Engineer: How does a nanobody grip a surface that mixes exposed hydrophobic side chains with arginines and acids? The target is PqqD from Paracoccus sanguinis.

Target: MVPYLPRGVRLAADPVRDLRVLQAPERALQLDPVGEAILTSLDGRTLDEIVAELAARYDAPEAVILSDVAGFLDDLIARRMVFVRSA

Starting nanobody: QVQLQESGGGLVQAGGSLRLSCAASGSSISGFDLGWYRQAPGKLRELVAAISSGLSTEYADSVKGRFTISRDNAKNTVYLQMNSLKAEDTAVYYCNALYVSPDEELNYWGQGTQVTVSS

Backbone model:
Amino acid sequence: MVPYLPRGVRLAADPVRDLRVLQAPERALQLDPVGEAILTSLDGRTLDEIVAELAARYDAPEAVILSDVAGFLDDLIARRMVFVRSA
Amino acid sequence: QVQLQESGGGLVQAGGSLRLSCAASGSSISGFDLGWYRQAPGKLRELVAAISSGLSTEYADSVKGRFTISRDNAKNTVYLQMNSLKAEDTAVYYCNALYVSPDEELNYWGQGTQVTVSS
């Protein structure tokens, strides 16, 4: 399973507010550093590869990272700001 | 407030067909973008098919040519016709209704219906 940003959705900066956002045509979602790190990892990698890399980066168990990443992505999938395809 | 109820799931032999229905209640879905998603155990929910309020459709590559989404706004219902079913289509299928405007975002999910494709 490969999560990805659909057409029209992108990471962006709001330099006036010094914020990172996930930008869609009629809406934007403010991101914290963890959310930004997850969304920056959506570069063609599988969910398993993303979890392994983030677990190494944050020196945390893969099970904890998987739970956090899956929960974050599931919310965005429900908002149609992240899609999923087969690898 | 919209409530979505899926039906039509079940056990089917590979190569067979099913037709899923999603009946909406509480409000009209005519202005909504509608979709079918699926989720297998241990996986993320994936888009299967979507149909906009303007009747534009989109399909996952894995189902193109086999599945057809349609809507009947008079019956407040969205459908998924699934043909040539494969074992990899086994999942819980969820109906979704999304409305986005400058003033509001409304996003509704059904409870899901199980589709199991046996070989």
């Amino acid at each position: 399973m490969v999560p990805y940003l659909p057409r029209g959705v992108r990471l962006a900066a709001d330099p006036v507010r010094d914020l990172r956002v996930l930008q869609a045509p009629e809406r934007a979602l403010q991101l914290d550093p963890v959310g930004e790190a997850i969304l920056t990892s959506l570069d063609g990698r599988t969910l398993d590869e993303i979890v392994a890399e983030l677990a190494a980066r944050y020196d945390a168990p893969e099970a904890v990272i998987l739970s956090d990443v899956a929960g974050f992505l599931d919310d965005l999938i429900a908002r149609r700001m992240v899609f999923v395809r087969s690898a | 407030q919209v409530q979505l109820q899926e039906s039509g799931g079940g056990l089917v032999q590979a190569g067979g067909s099913l037709r899923l229905s999603c009946a909406a209640s509480g409000s009209s879905i005519s202005g909504f973008d509608l979709g079918w998603y699926r989720q297998a155990p241990g996986k993320l929910r994936e888009l299967v098919a979507a149909i906009s309020s303007g009747l534009s459709t989109e399909y996952a590559d894995s189902v193109k040519g086999r599945f057809t989404i349609s809507r009947d706004n008079a019956k407040n219902t969205v459908y998924l016709q699934m043909n040539s079913l494969k074992a990899e289509d086994t999942a819980v299928y969820y109906c979704n209704a999304l409305y986005v405007s400058p003033d509001e975002e409304l996003n509704y999910w059904g409870q899901g219906t199980q589709v199991t494709v046996s070989s």

Analyst: It has to cover the greasy patches while giving the charges polar partners. All structures and outcomes here are computed predictions, not measurements. Numbering runs sequentially along each chain, without an antibody scheme.

Initially, the binder's framework lies against the target's Ile77, Ala78 and Phe83, while CDR3 meets its Arg27 and Arg80.

Engineer: Do L34T, G35S and N107P together compromise recognition?

Analyst: Yes, predicted recognition is severely compromised. The binder's Leu34 and Gly35 in CDR1 graze target Arg80, and its Asn107 in CDR3 hydrogen-bonds to the backbone of target Ala78. Proline cannot donate that bond, but with no reliable pose for the variant, the cause is uncertain.

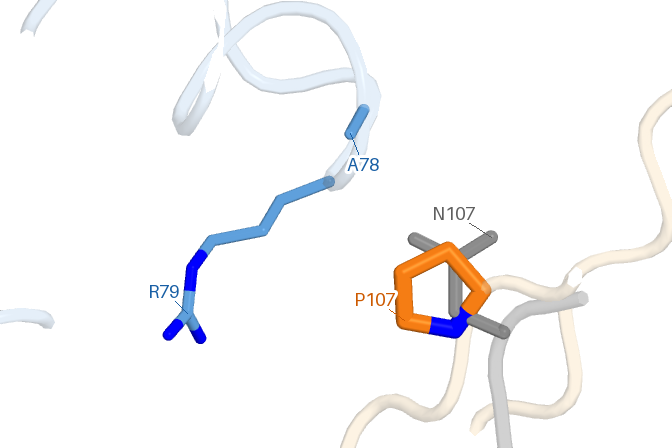
N107P near target Ala78 and Arg79, overlaid on the earlier pose, with the old side chain gray, the new orange and target residues blue. Here and below, any dashes link polar atoms that lie close in one sampled model; the text follows the consensus of the predictions, so the two can differ.

Engineer: Gain, loss or no change from D33G with N107R?

Analyst: A large predicted loss, with no dependable pose. CDR1 gives up an acid near target Arg80, and position 107 gains a positive charge beside the target's arginines. Repulsion is plausible.

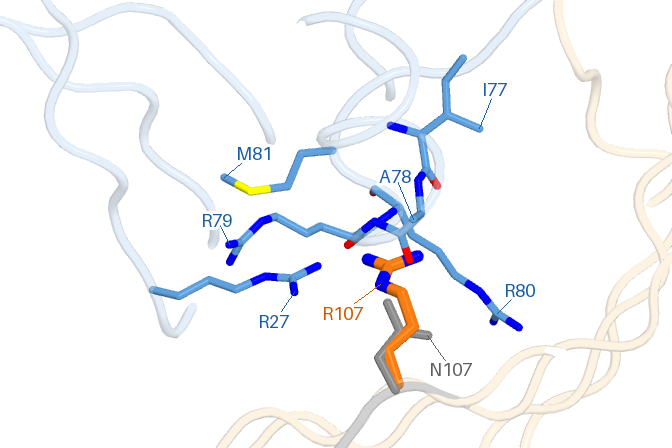
N107R overlaid on the earlier pose, near target Arg27, Ala78, Arg79 and Arg80.

Engineer: Does the D33W, G35Y, N96I variant outperform the running best?

Analyst: No, it is predicted to underperform badly and finds no convincing placement. Aromatic rings may crowd target Arg80, and isoleucine cannot reproduce the hydrogen bond that CDR3's Asn96 makes to it.

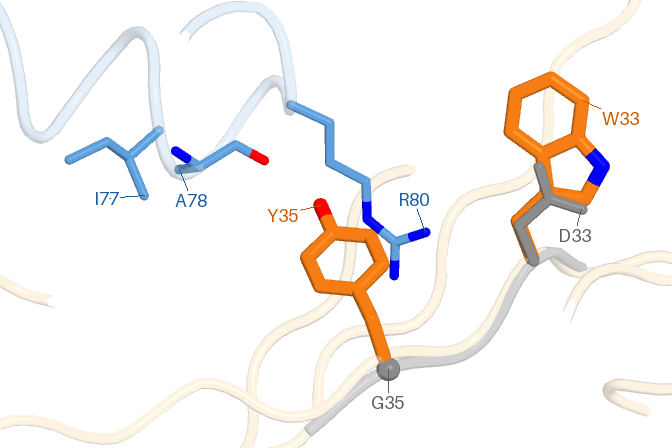
D33W and G35Y overlaid on the earlier pose, near target Ile77, Ala78 and Arg80.

Engineer: Is binding diminished with G35E and E105W?

Analyst: Yes, greatly, in the prediction, and the pose is uncertain. Tryptophan cannot replace the salt bridge from CDR3's Glu105 to target Arg27, and an extra acid near target Arg80 does not rescue the variant.

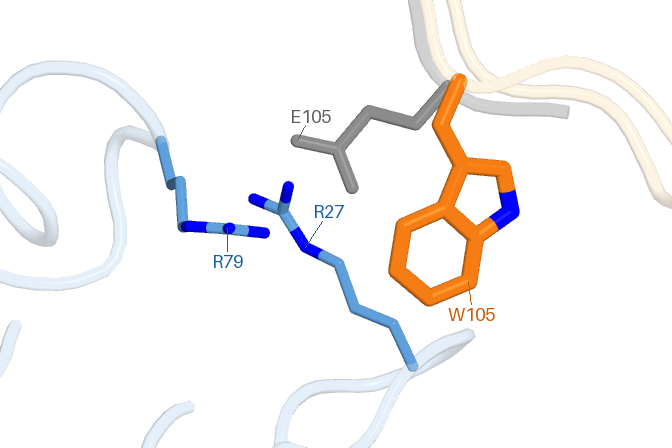
E105W overlaid on the earlier pose, near target Arg27 and Arg79.

Engineer: Does the G35H, L98E variant bind more tightly than the running best?

Analyst: No, it is expected to bind less tightly, with no trustworthy pose. CDR3's Leu98 rests against target Arg80. Glutamate offers a complementary charge but sacrifices hydrophobic surface; the histidine may also be responsible.

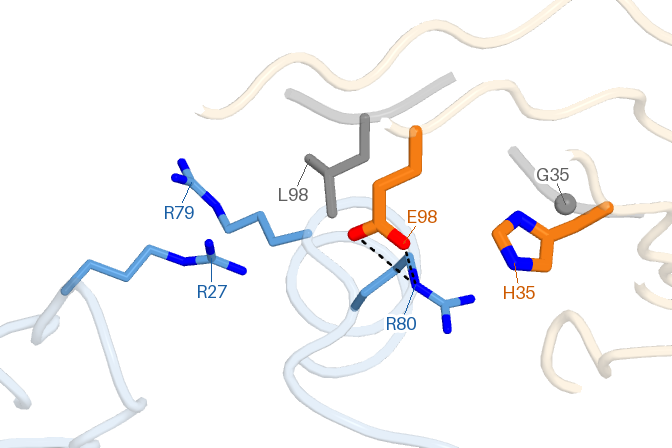
L98E and G35H with target Arg27, Arg79 and Arg80.

Engineer: Is N96P a favourable change?

Analyst: No, it is predicted to be highly unfavourable, leaving no credible pose. Proline removes the amide that bonds to target Arg80 and may also distort the base of CDR3.

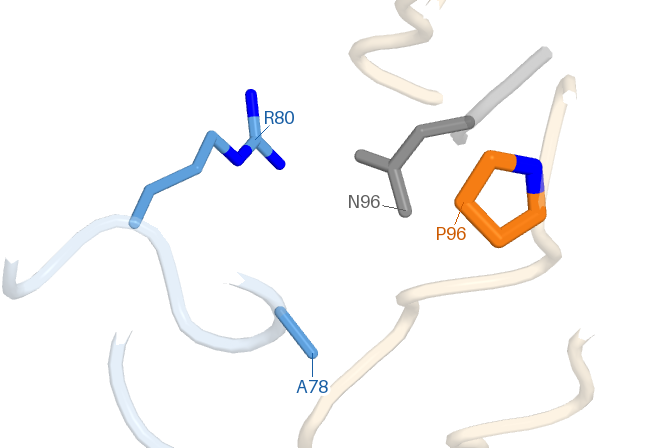
N96P with target Ala78 and Arg80.

Engineer: Do E58D, L98K and N107R compromise recognition?

Analyst: Yes, modelled recognition falls sharply and docking is unresolved. Shortening CDR2's Glu58 alters a marginal contact with target Phe83. The likelier problem is positive charge replacing the Leu98 packing and Asn107 bond beside the target's arginines.

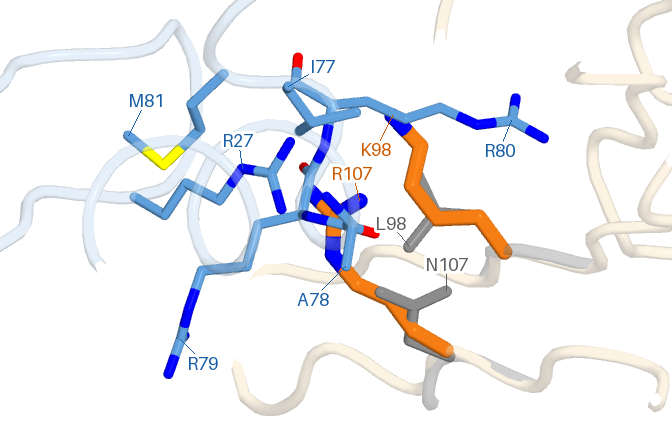
N107R and L98K overlaid on the earlier pose, near target Arg27, Ala78, Arg79 and Arg80.

Engineer: Gain, loss or no change from G35V?

Analyst: Essentially no predicted change. Valine packs against target Arg80, which glycine only brushes. However, binder Tyr37 loses its hydrogen bond to that arginine and binder Val100 leaves target Arg27, so the effects may cancel. The starting design stays.

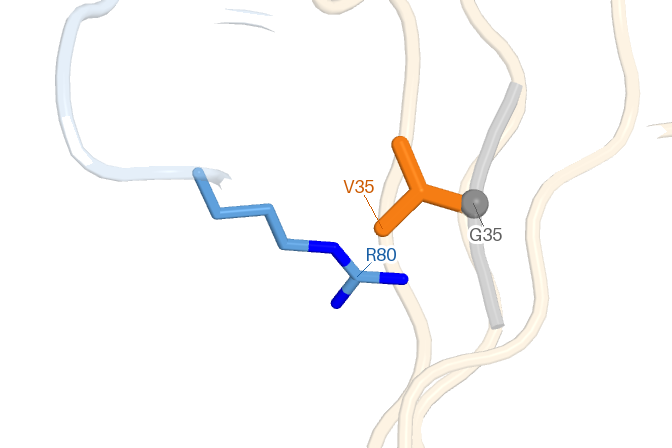
G35V with target Arg80.

Engineer: Does N107A outperform the running best?

Analyst: Yes, it is predicted to, and becomes the running best. Alanine trades the bond to target Ala78 for packing against Ala78 and Arg79. Binder Asn96 now bonds to the Ala78 backbone, Leu98 reaches target Arg79, and Leu44 shifts from target Ile77 to Pro3. A small side chain may let the neighbours settle closer.

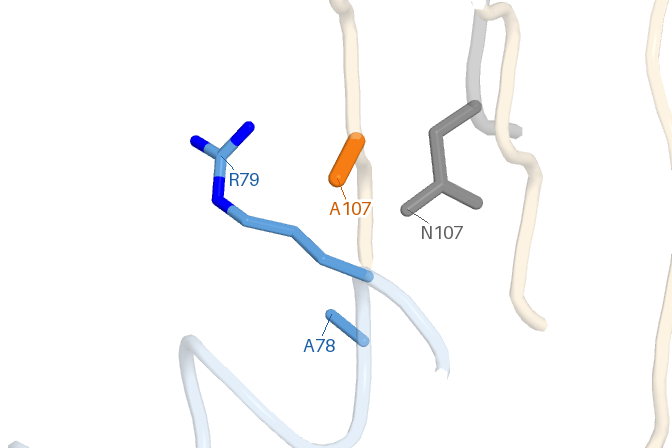
N107A with target Ala78 and Arg79.

Engineer: Is binding diminished by adding A50P, S56T and A107N?

Analyst: No, predicted binding is enhanced, and this variant is carried forward. Restoring Asn107 recovers its bond to target Ala78 and reverses the neighbours' shifts, while binder Leu47 packs against target Phe83.

Only the CDR2 mutations now differ from the start, which points to that pair. Yet Pro50, like alanine, only skims target Arg80, and position 56 has no lasting contact either way, so contacts leave the gain unexplained.

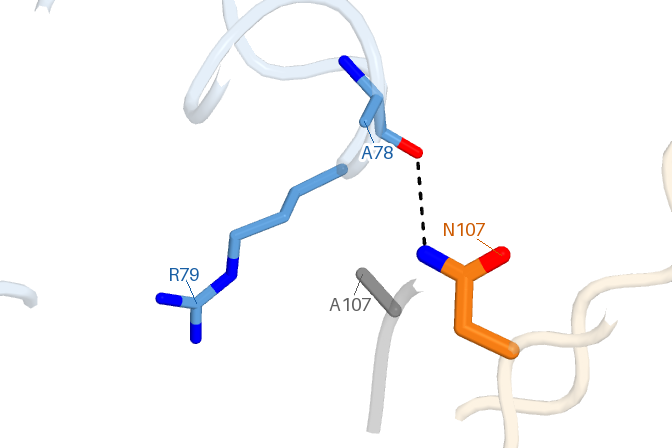
A107N with target Ala78 and Arg79.

Engineer: Does D33R bind more tightly than the running best?

Analyst: No, far less tightly by prediction, with no settled pose. Binder Asp33 hardly touches target Arg80, but charge acts at a distance, so the reversal probably turns attraction into repulsion.

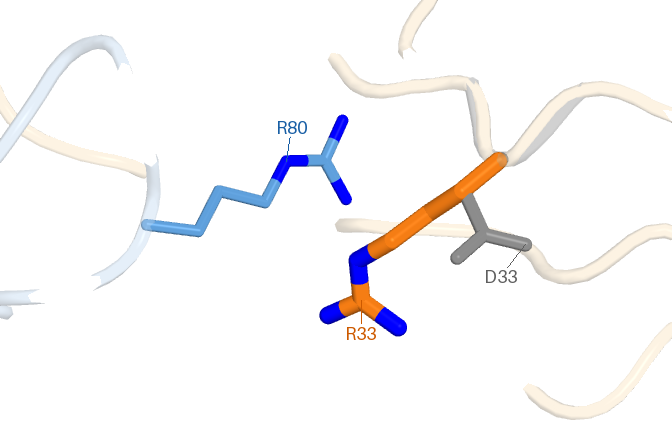
D33R overlaid on the earlier pose, near target Arg80.

Engineer: Are G35Y, S101H and P102S favourable together?

Analyst: No, they are computed to be strongly unfavourable. Tyr35 packs against target Arg80. In CDR3, His101 loses serine's faint contact with target Glu26, while Ser102 keeps proline's.

Binder Leu44 gains target Pro3 and Trp109 bonds to the target's Ala78 backbone, but Tyr37 loses its bond to the Ile77 backbone, and binder Leu47 and Val100 leave target Phe83 and Arg27. The ring may be displacing the interface.

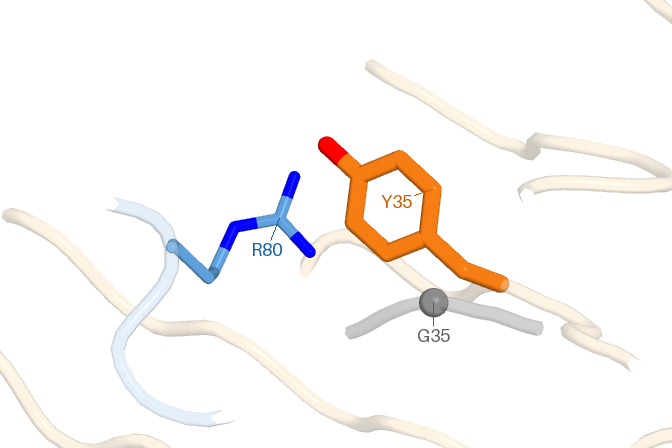
G35Y with target Arg80.

Engineer: Does G35H alone compromise recognition?

Analyst: Yes, predicted recognition suffers heavily. Histidine presses against target Arg80, and binder Asn96 loses its bond there. As with valine and tyrosine, filling this space seems to cost contacts elsewhere.

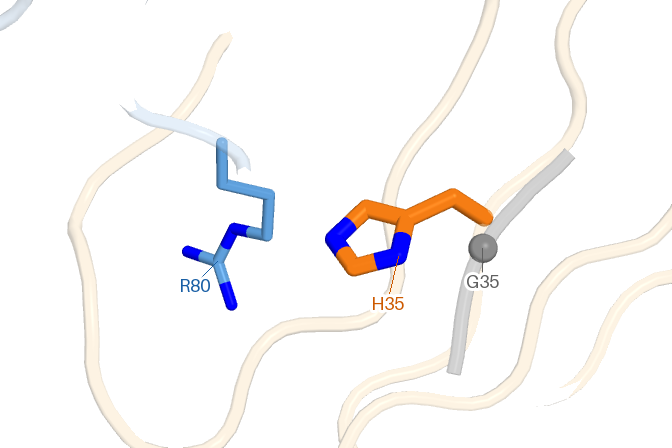
G35H with target Arg80.

Engineer: Gain, loss or no change from G31N with P50A?

Analyst: A large predicted loss, without a reliable pose. CDR1's Gly31 has no persistent contact and Pro50 only grazes target Arg80, so contacts explain little. Either mutation might alter loop shape.

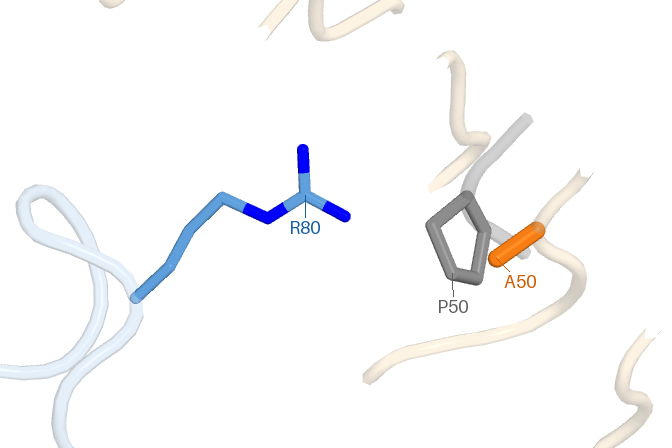
P50A with target Arg80.

Engineer: Does the F32Y, E58Q variant outperform the running best?

Analyst: Yes, in the prediction, and both mutations are kept. CDR1 gains a hydroxyl and CDR2 loses a charge. Neither position holds a steady target contact before or after, so any benefit is presumably indirect.

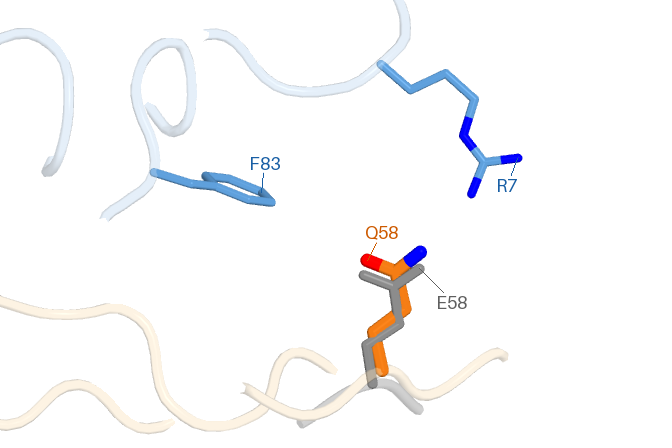
E58Q with target Arg7 and Phe83.

Engineer: Is binding diminished with L34Q and P50D?

Analyst: Yes, predicted binding drops steeply. Asp50 forms a salt bridge with target Arg80, and binder Leu44 gains target Leu73, but position 34 loses its backbone hydrogen bond to Arg80. Leucine here usually faces the nanobody's core, so glutamine may unsettle CDR1; losing proline may also matter.

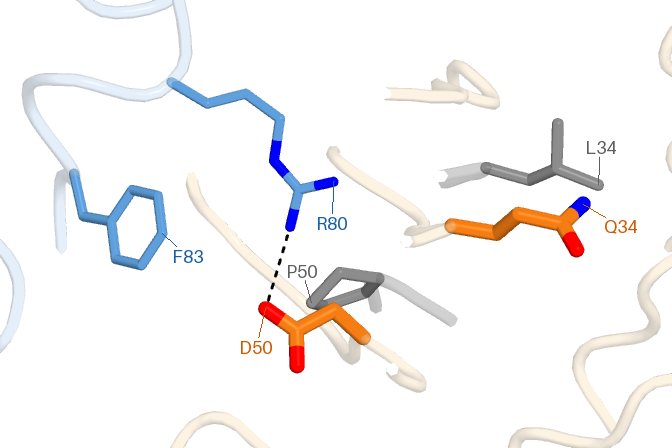
P50D and L34Q with target Arg80 and Phe83.

Engineer: Which design is best overall?

Analyst: The one carrying F32Y, A50P, S56T and E58Q, predicted to be far better than the start, with a confidently modelled interface.

Final nanobody: QVQLQESGGGLVQAGGSLRLSCAASGSSISGYDLGWYRQAPGKLRELVAPISSGLTTQYADSVKGRFTISRDNAKNTVYLQMNSLKAEDTAVYYCNALYVSPDEELNYWGQGTQVTVSS

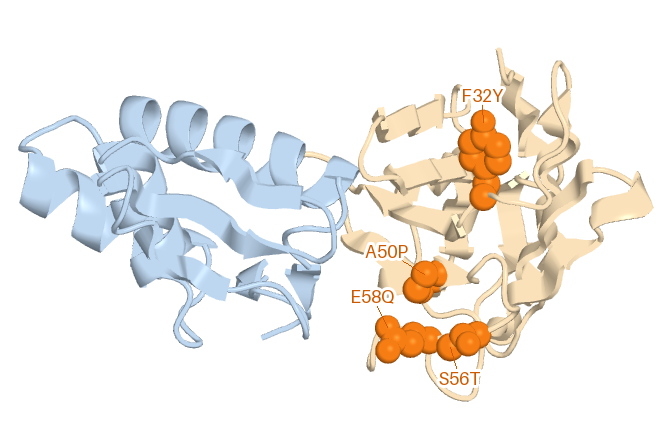
The final complex, with the target pale blue, the binder pale orange and side chains that differ from the start as orange spheres.

Engineer: What does this target want from a binder?

Analyst: The predictions favour a hydrophobic framework face: binder Leu44 against target Leu47, Ala70, Ile77 and Val84, binder Tyr37 on Ile77, Leu47 on Phe83 and Trp109 on Ala78. Around it, binder Arg45 pairs with target Asp74, Glu105 pairs with target Arg27 and Arg79, and Val100 covers Arg27.

Target Arg80 is best served by hydrogen bonds from binder Asn96 and the Leu34 backbone, plus packing from Leu98. On the binder, the predictions favour an acid at 33, glycine at 35 (with valine tolerated), asparagine or alanine at 107, and Pro50 alongside Thr56. They disfavour rings at 35, proline at 96, added positive charge near the target's arginines, and new contacts to Arg80 that cost existing ones.